Client: The target is a JAB domain-containing protein from Sphingomonas, possibly just one domain of it. The binder is a 90-residue minibinder.

Target sequence: MPARAWSGELIRRFGSLGGVVDATSAAIARASSVEAAELILAHRALLEHSLRDRAAERAINASGAELRDYLVATMGDARTERLRVLYLDAGNRLLGTEEFTQGSPTSVQVAPRTILKRAFEFQAVGVILVHNHPGGDSRASPSDIRFTRAVASAGAALGIALHDHLIVAGGTCTSLRAAGAFQ

Starting binder: SEPEEMLREARRRGFSPAQYDALAEVMLFFAQVDIALLAFAPEELDDPEELFRDAFAYLEIVREISPELREKAEINLRILRKVRREYEAR

Folding the sequences together gives this model.
Amino acid sequence: MPARAWSGELIRRFGSLGGVVDATSAAIARASSVEAAELILAHRALLEHSLRDRAAERAINASGAELRDYLVATMGDARTERLRVLYLDAGNRLLGTEEFTQGSPTSVQVAPRTILKRAFEFQAVGVILVHNHPGGDSRASPSDIRFTRAVASAGAALGIALHDHLIVAGGTCTSLRAAGAFQ
Amino acid sequence: SEPEEMLREARRRGFSPAQYDALAEVMLFFAQVDIALLAFAPEELDDPEELFRDAFAYLEIVREISPELREKAEINLRILRKVRREYEAR
Repeated sequence: MPARAWSGELIRRFGSLGGVVDATSAAIARASSVEAAELILAHRALLEHSLRDRAAERAINASGAELRDYLVATMGDARTERLRVLYLDAGNRLLGTEEFTQGSPTSVQVAPRTILKRAFEFQAVGVILVHNHPGGDSRASPSDIRFTRAVASAGAALGIALHDHLIVAGGTCTSLRAAGAFQ
Repeated sequence: SEPEEMLREARRRGFSPAQYDALAEVMLFFAQVDIALLAFAPEELDDPEELFRDAFAYLEIVREISPELREKAEINLRILRKVRREYEAR
């Protein structure tokens, strides 16, 4: 089967190239780092065939009201702190998401290197961090700011842009980039 | 250590040459993540020594398993040694 006929077959099997990417991204999210190497090899082969179809997927606007309304609706009333990470391609299209739960009353227990390693495994060049404050205060804690700066500065050196860190508290969503907490 | 565990698991699974090349790419990038954090955000790290150990181990393994990435591993080792010296001077 010629290479072009093969990529057409994959589209028919999975319904869309977005569906192929999402399935591979979910498998990577559950895999060990060794399994992730296997999946990254397979995902790169499929991704090379899917790049043209991604133009149809909606780009995520980190400063857009649509995203903020969605995050307020889905995280604003959460009783525990969670960090949600959106992994984005160069066109700001969603490659995958992860959620991490609290390790302490005031912070989510995840290391900056975990986010950056996961970004590579998703083949992401952009990241949006989102977490909620159950107490209703949308201001970043000092530890939130330090975590954000570490991801931003190390990410920039790696070609992974931190587009924003959004804090959701009740009905509000606060941008740490707009507040000047990181660059 | 995570780098050694990854290599042991790849051996257990009987990785092909192409799979070892993919593993080396993963390990090289993981070393670069650790280096970037050590260089740009050392005060934000709970255990910088773990990152140093892991980064050195990643790069030594990449040098051993991937002829294609050996030169990049050498360059990153030189950077990591410089980052180590600067960290110790603090």

Where is the site?

Consultant: On a mostly helical surface, around target residues Val34 to Arg44, Pro112 to Glu121 and Arg146 to Leu158. Every structure and binding outcome here is computed, and none is measured.

Client: The first round is E25K+L37F+A41E. Binder Glu25 grazes target Phe120, Leu37 rests against target Pro112, Arg113, Ala150 and Ala154, and Ala41 meets Ala150. True or false: this costs binding.

Consultant: True, predicted binding falls. Phe37 adds target Leu116 and Glu41 hydrogen-bonds to target Ser153, but binder Ala36 and Phe40 lose target Ala154 and Ala157. The larger side chains may push that helix away. The starting design remains the incumbent.

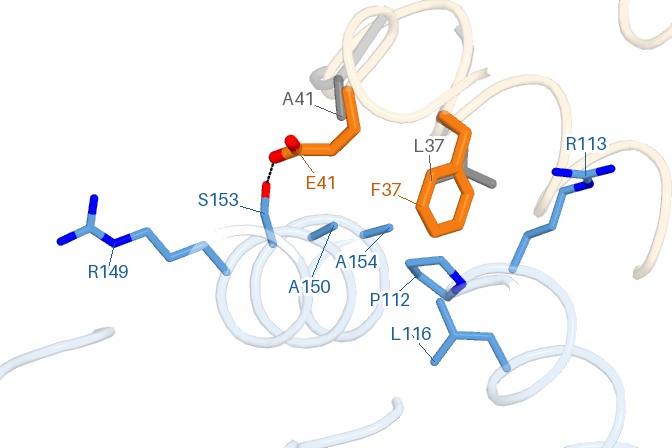
L37F and A41E near target Ala150 and Ser153, the old binder overlaid on the new pose, with old side chains gray, new ones orange and target residues blue. Only one of the repeated predictions is pictured each time, with dashes for its possible hydrogen bonds; a bond that most other predictions lack is treated as absent in the text.

Client: What happens with D54Y? Binder Asp54 forms a salt bridge with target Arg113.

Consultant: Binding probably stays level, so the incumbent stands. Tyr54 lies against Arg113, whose salt bridge with binder Glu50 gives way to one with binder Glu2. Swapping partners may compensate.

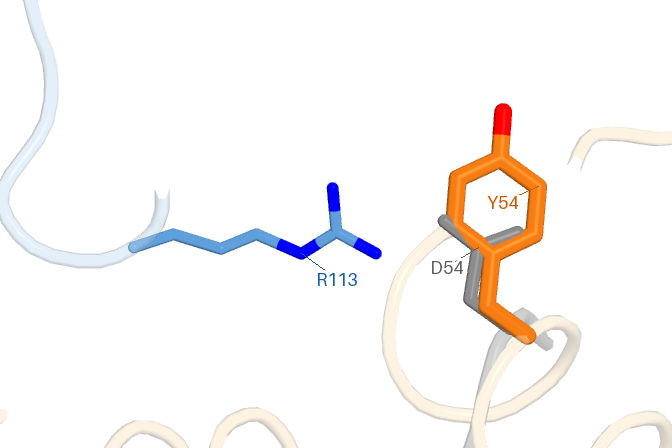
D54Y beside target Arg113.

Client: Consider L37F alone, replacing the leucine between target Pro112, Arg113, Ala150 and Ala154. Does it raise, lower or preserve binding?

Consultant: It lowers predicted binding sharply, more than the first round's combination does. The ring reaches target Leu116, but binder Asp34 switches from target Arg113 to Lys117, Glu2 loses Lys117, and Ala41 leaves target Ala150. Phenylalanine seems too bulky to fit without disturbing its neighbours.

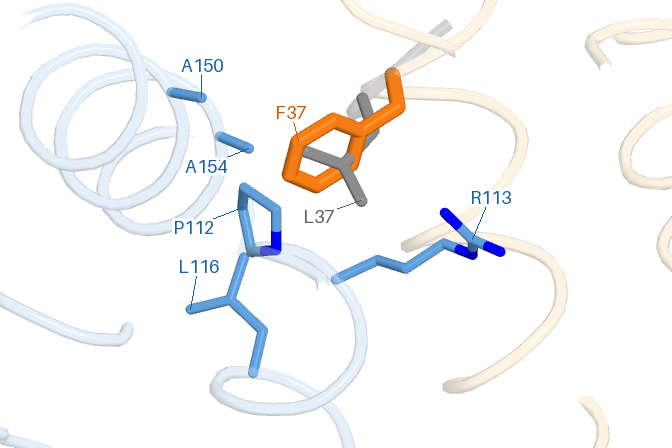
L37F among target Pro112, Arg113, Leu116, Ala150 and Ala154.

Client: Is E25K+F29L+L51A an upgrade? Binder Glu25 skims target Phe120, Phe29 sits against Phe120 and target Leu158, and Leu51 leans on target Arg113.

Consultant: No, it's a large predicted downgrade, leaving no reliable placement for the binder. Shrinking two hydrophobic contacts is a plausible cause, though the charge reversal could contribute.

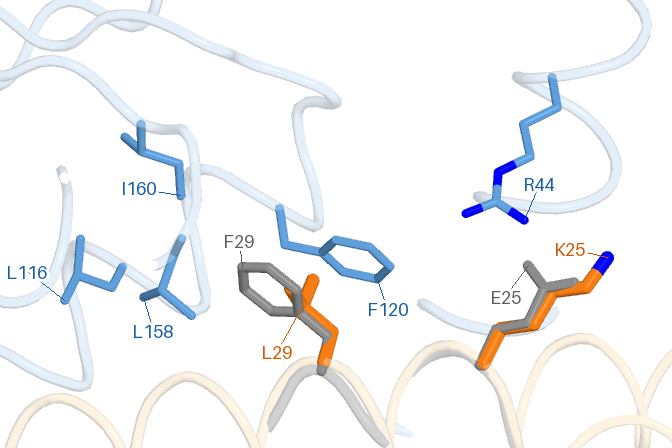
F29L and E25K overlaid on the earlier pose, near target Arg44, Phe120 and Leu158.

Client: What's your verdict on L23I+E44F+D54Y? Binder Leu23 brushes target Ala37, Glu44 lies against target Arg146, and Asp54 pairs with target Arg113.

Consultant: Unfavourable; predicted binding goes down. Ile23 meets target Val34 and Ala37, Phe44 adds target Ala150, and Tyr54 rests on Arg113. However, binder Leu37 loses target Pro112 and Ala150. Since D54Y alone looks neutral, suspicion falls on the other mutations or the combination.

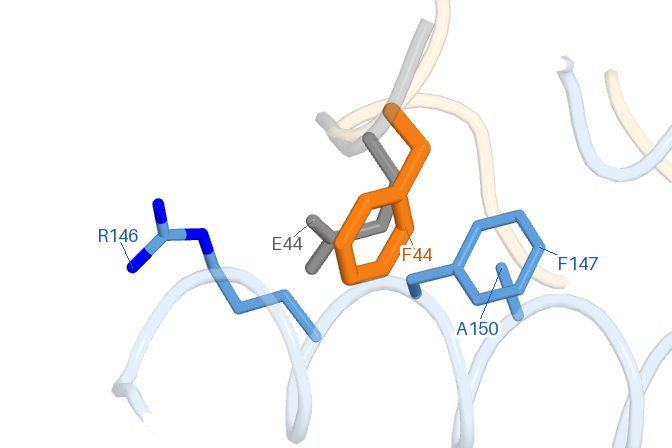
E44F beside target Arg146, Phe147 and Ala150.

Client: True or false: L37M costs binding. Again, the leucine spans target Pro112, Arg113, Ala150 and Ala154.

Consultant: True, and the predicted loss is large. Met37 keeps Pro112 and Arg113 but touches neither alanine. With phenylalanine also faring badly, this spot apparently needs leucine's branched shape as well as its hydrophobicity.

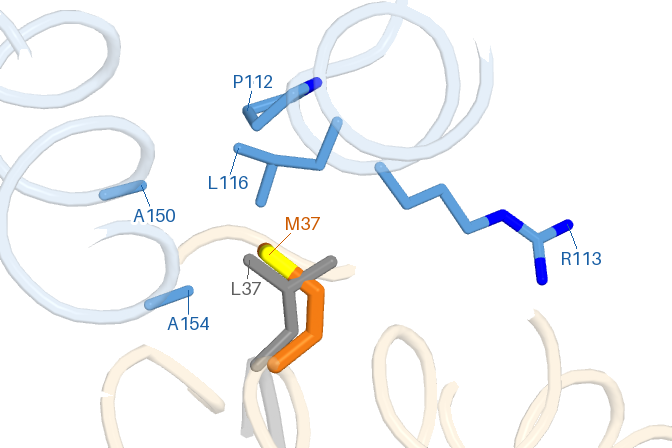
L37M among target Pro112, Arg113, Leu116, Ala150 and Ala154.

Client: What happens with A36Y? Binder Ala36 nestles against target Ala154 and Leu158.

Consultant: Binding probably deteriorates badly, and no dependable pose emerges. The helices likely approach too closely here to admit a tyrosine ring.

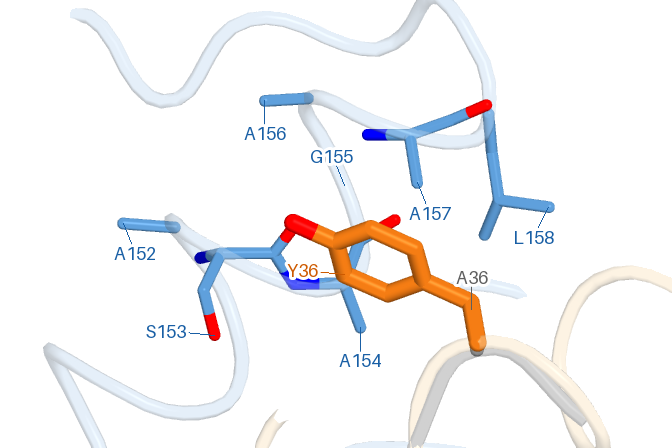
A36Y overlaid on the earlier pose, against target Ser153, Ala154, Ala157 and Leu158.

Client: Consider A41Y, in a binder loop where the alanine touches target Ala150. Up, down or unchanged?

Consultant: Far down in the prediction, with the binder's position uncertain. Alanine against alanine suggests another tight gap, which tyrosine would overfill.

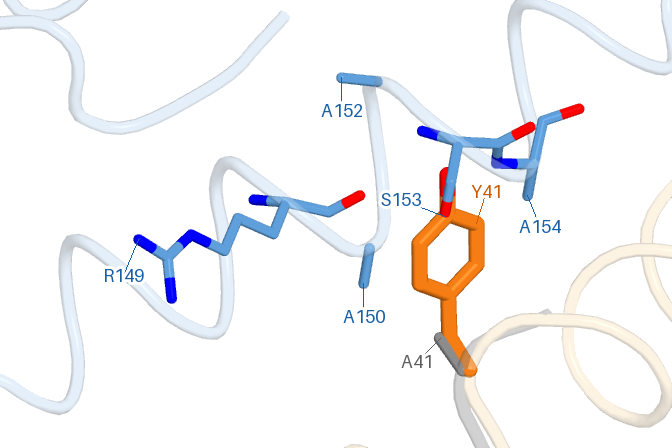
A41Y overlaid on the earlier pose, near target Arg149, Ala150 and Ser153.

Client: Is E2Y+R13G+D54S an upgrade? Binder Glu2, Arg13 and Asp54 form salt bridges with target Lys117, Glu38 and Arg113, respectively.

Consultant: No, it's a predicted downgrade. Tyr2 and Gly13 make no lasting target contact, while Ser54 hydrogen-bonds to Arg113. Losing these charge pairs together may be the cost, and glycine can also loosen a helix.

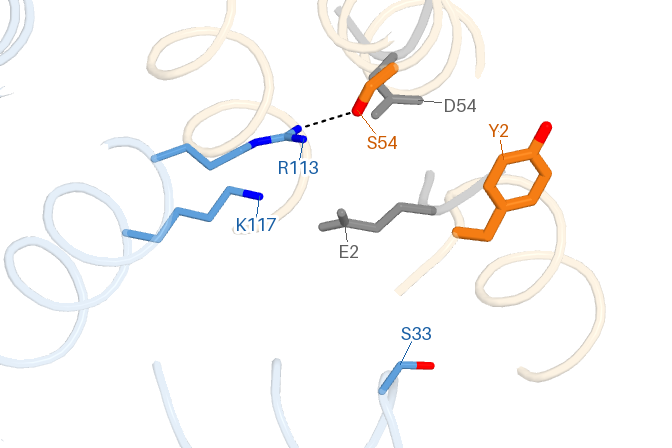
E2Y and D54S with target Ser33, Arg113 and Lys117.

Client: What's the verdict on V33G? Binder Val33 sits among target Arg113, Leu116, Lys117 and Leu158.

Consultant: Strongly unfavourable; predicted binding drops, and no convincing pose remains. Glycine presumably leaves a hole in the middle of the interface and weakens the binder's second helix.

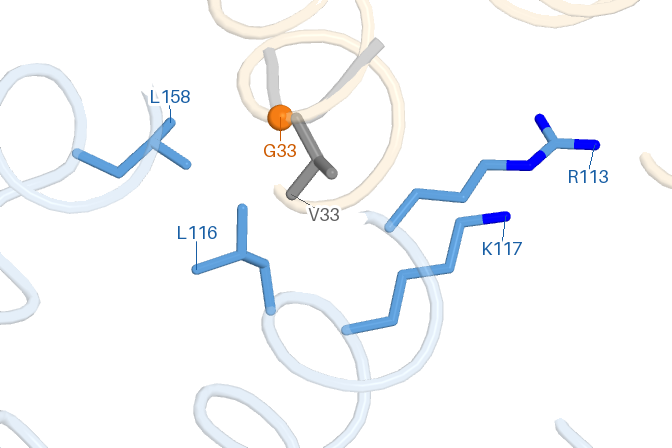
V33G overlaid on the earlier pose, among target Arg113, Leu116, Lys117 and Leu158.

Client: True or false: F30Y+V33I+F40H costs binding. Binder Phe30 rests on target Lys117, Val33 on target Arg113, Leu116, Lys117 and Leu158, and Phe40 on target Ala157.

Consultant: False; it gains predicted binding and becomes the incumbent, carrying all three mutations forward. Tyr30 keeps Lys117 and hydrogen-bonds to target Glu121. Ile33 keeps valine's partners, perhaps filling the space better, and His40 shifts to target Ser153. Binder Ala22 also gains target Leu41, while Glu50 loses Arg113. No single mutation can be given the credit.

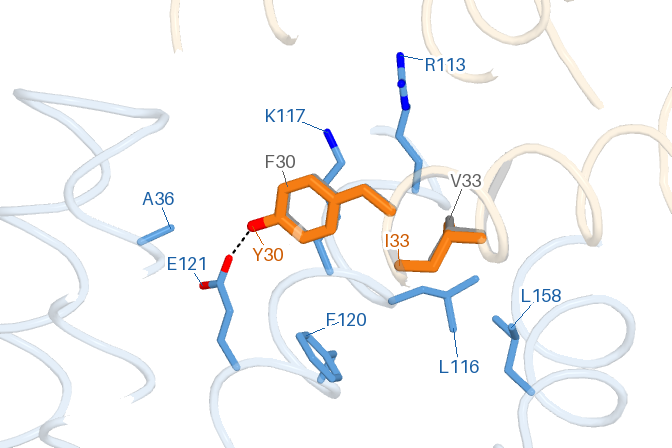
V33I and F30Y near target Leu116, Lys117, Glu121 and Leu158.

Client: What happens when this incumbent carries F15W? Binder Phe15, in a loop, covers target Val34 and Glu38.

Consultant: Binding probably stays level, so Phe15 is kept. Tryptophan touches the same residues, suggesting room for a larger ring but little to gain from it.

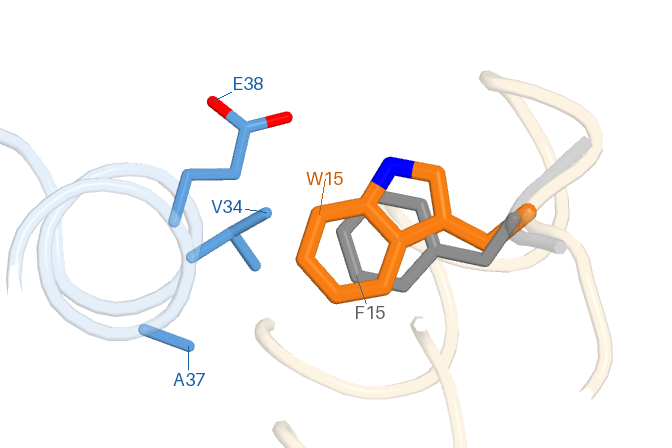
F15W by target Val34, Ala37 and Glu38, the old binder overlaid on the new pose.

Client: Consider Y58E. Binder Tyr58, in the third helix, only grazes target Lys117. Which way does binding go?

Consultant: It falls steeply in the prediction. Glu58 hardly reaches target Arg113, binder Glu2 loses its salt bridge to Lys117, and binder Leu37 loses target Pro112. Tyrosine's faint contact doesn't explain so large a drop; it may instead brace the binder's own helices.

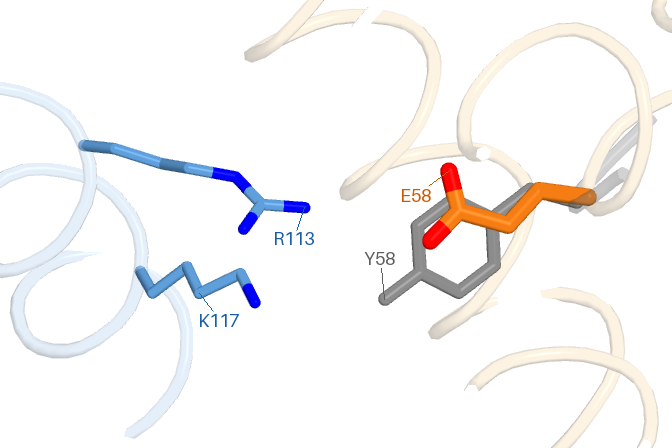
Y58E near target Arg113 and Lys117.

Client: Is E5T an upgrade? Binder Glu5, in the first helix, has no consistent target contact.

Consultant: No, it's predicted to be a sideways move, and the incumbent stands. Thr5 also stays clear of the target, which fits an unchanged result.

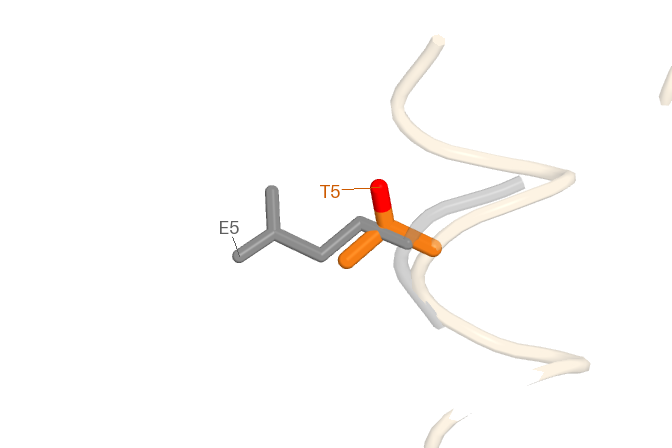
E5T, with no target residue close enough to draw.

Client: What's the verdict on R78A? Binder Arg78, in the fourth helix, has no consistent target contact either.

Consultant: Favourable; predicted binding goes up, making this the incumbent. Ala78 stays off the target too, although binder Ala22 gains target Ala37. The contacts don't really explain the gain. An indirect effect on the binder's fold or charge is possible.

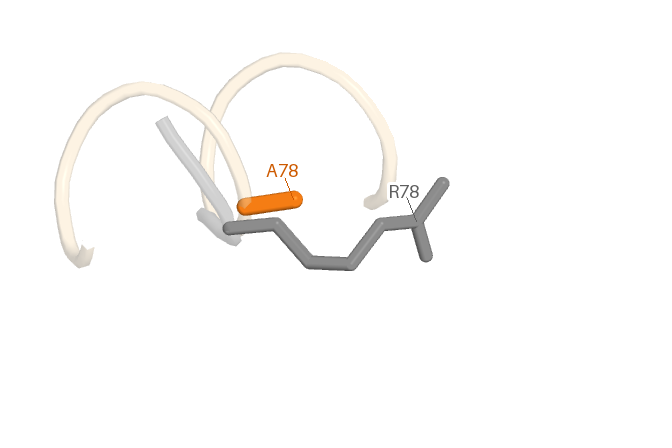
R78A, with no target residue near enough to show.

Client: Which design is best overall?

Consultant: The one carrying F30Y+V33I+F40H+R78A. Its predicted binding is far better than the starting design's, and its modelled interface is confident.

Final binder: SEPEEMLREARRRGFSPAQYDALAEVMLFYAQIDIALLAHAPEELDDPEELFRDAFAYLEIVREISPELREKAEINLAILRKVRREYEAR

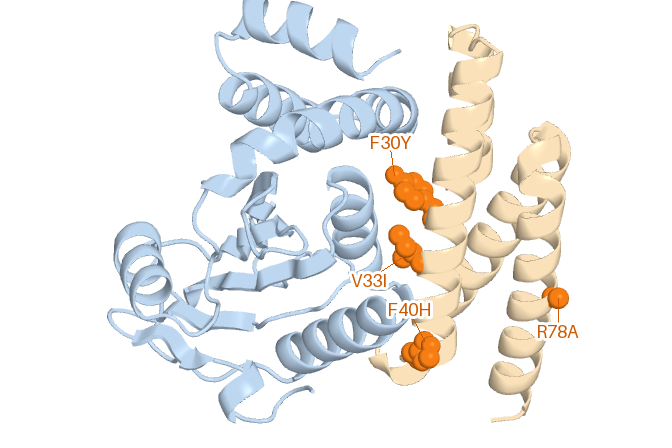
The final complex, with the target pale blue, the binder pale orange and side chains that differ from the start as orange spheres.

Client: So what does this target want from a binder?

Consultant: The predictions favor a closely fitted, largely hydrophobic face on the binder's second helix. Binder Val26 and Phe29 cover target Phe120, a branched side chain at 33 meets target Leu116 and Leu158, and leucine at 37 spans target Pro112 to Ala154. Small residues suit binder positions 36 and 41, opposite the target's alanines. Tyr30, reaching target Glu121, is favored as a set with Ile33 and His40.

Around that core, the modelled interface pairs binder Glu2 with target Lys117, and binder Asp34 and Asp54 with target Arg113, though tyrosine is tolerated at 54. Either phenylalanine or tryptophan serves at binder position 15. Away from the main contacts, the predictions favor keeping binder Tyr58 and placing alanine at 78.

They argue against tyrosine at binder position 36 or 41, glycine at 33, phenylalanine or methionine at 37, and glutamate at 58. Combinations that shrink binder Phe29 and Leu51, or strip several salt bridges at once, are also best avoided.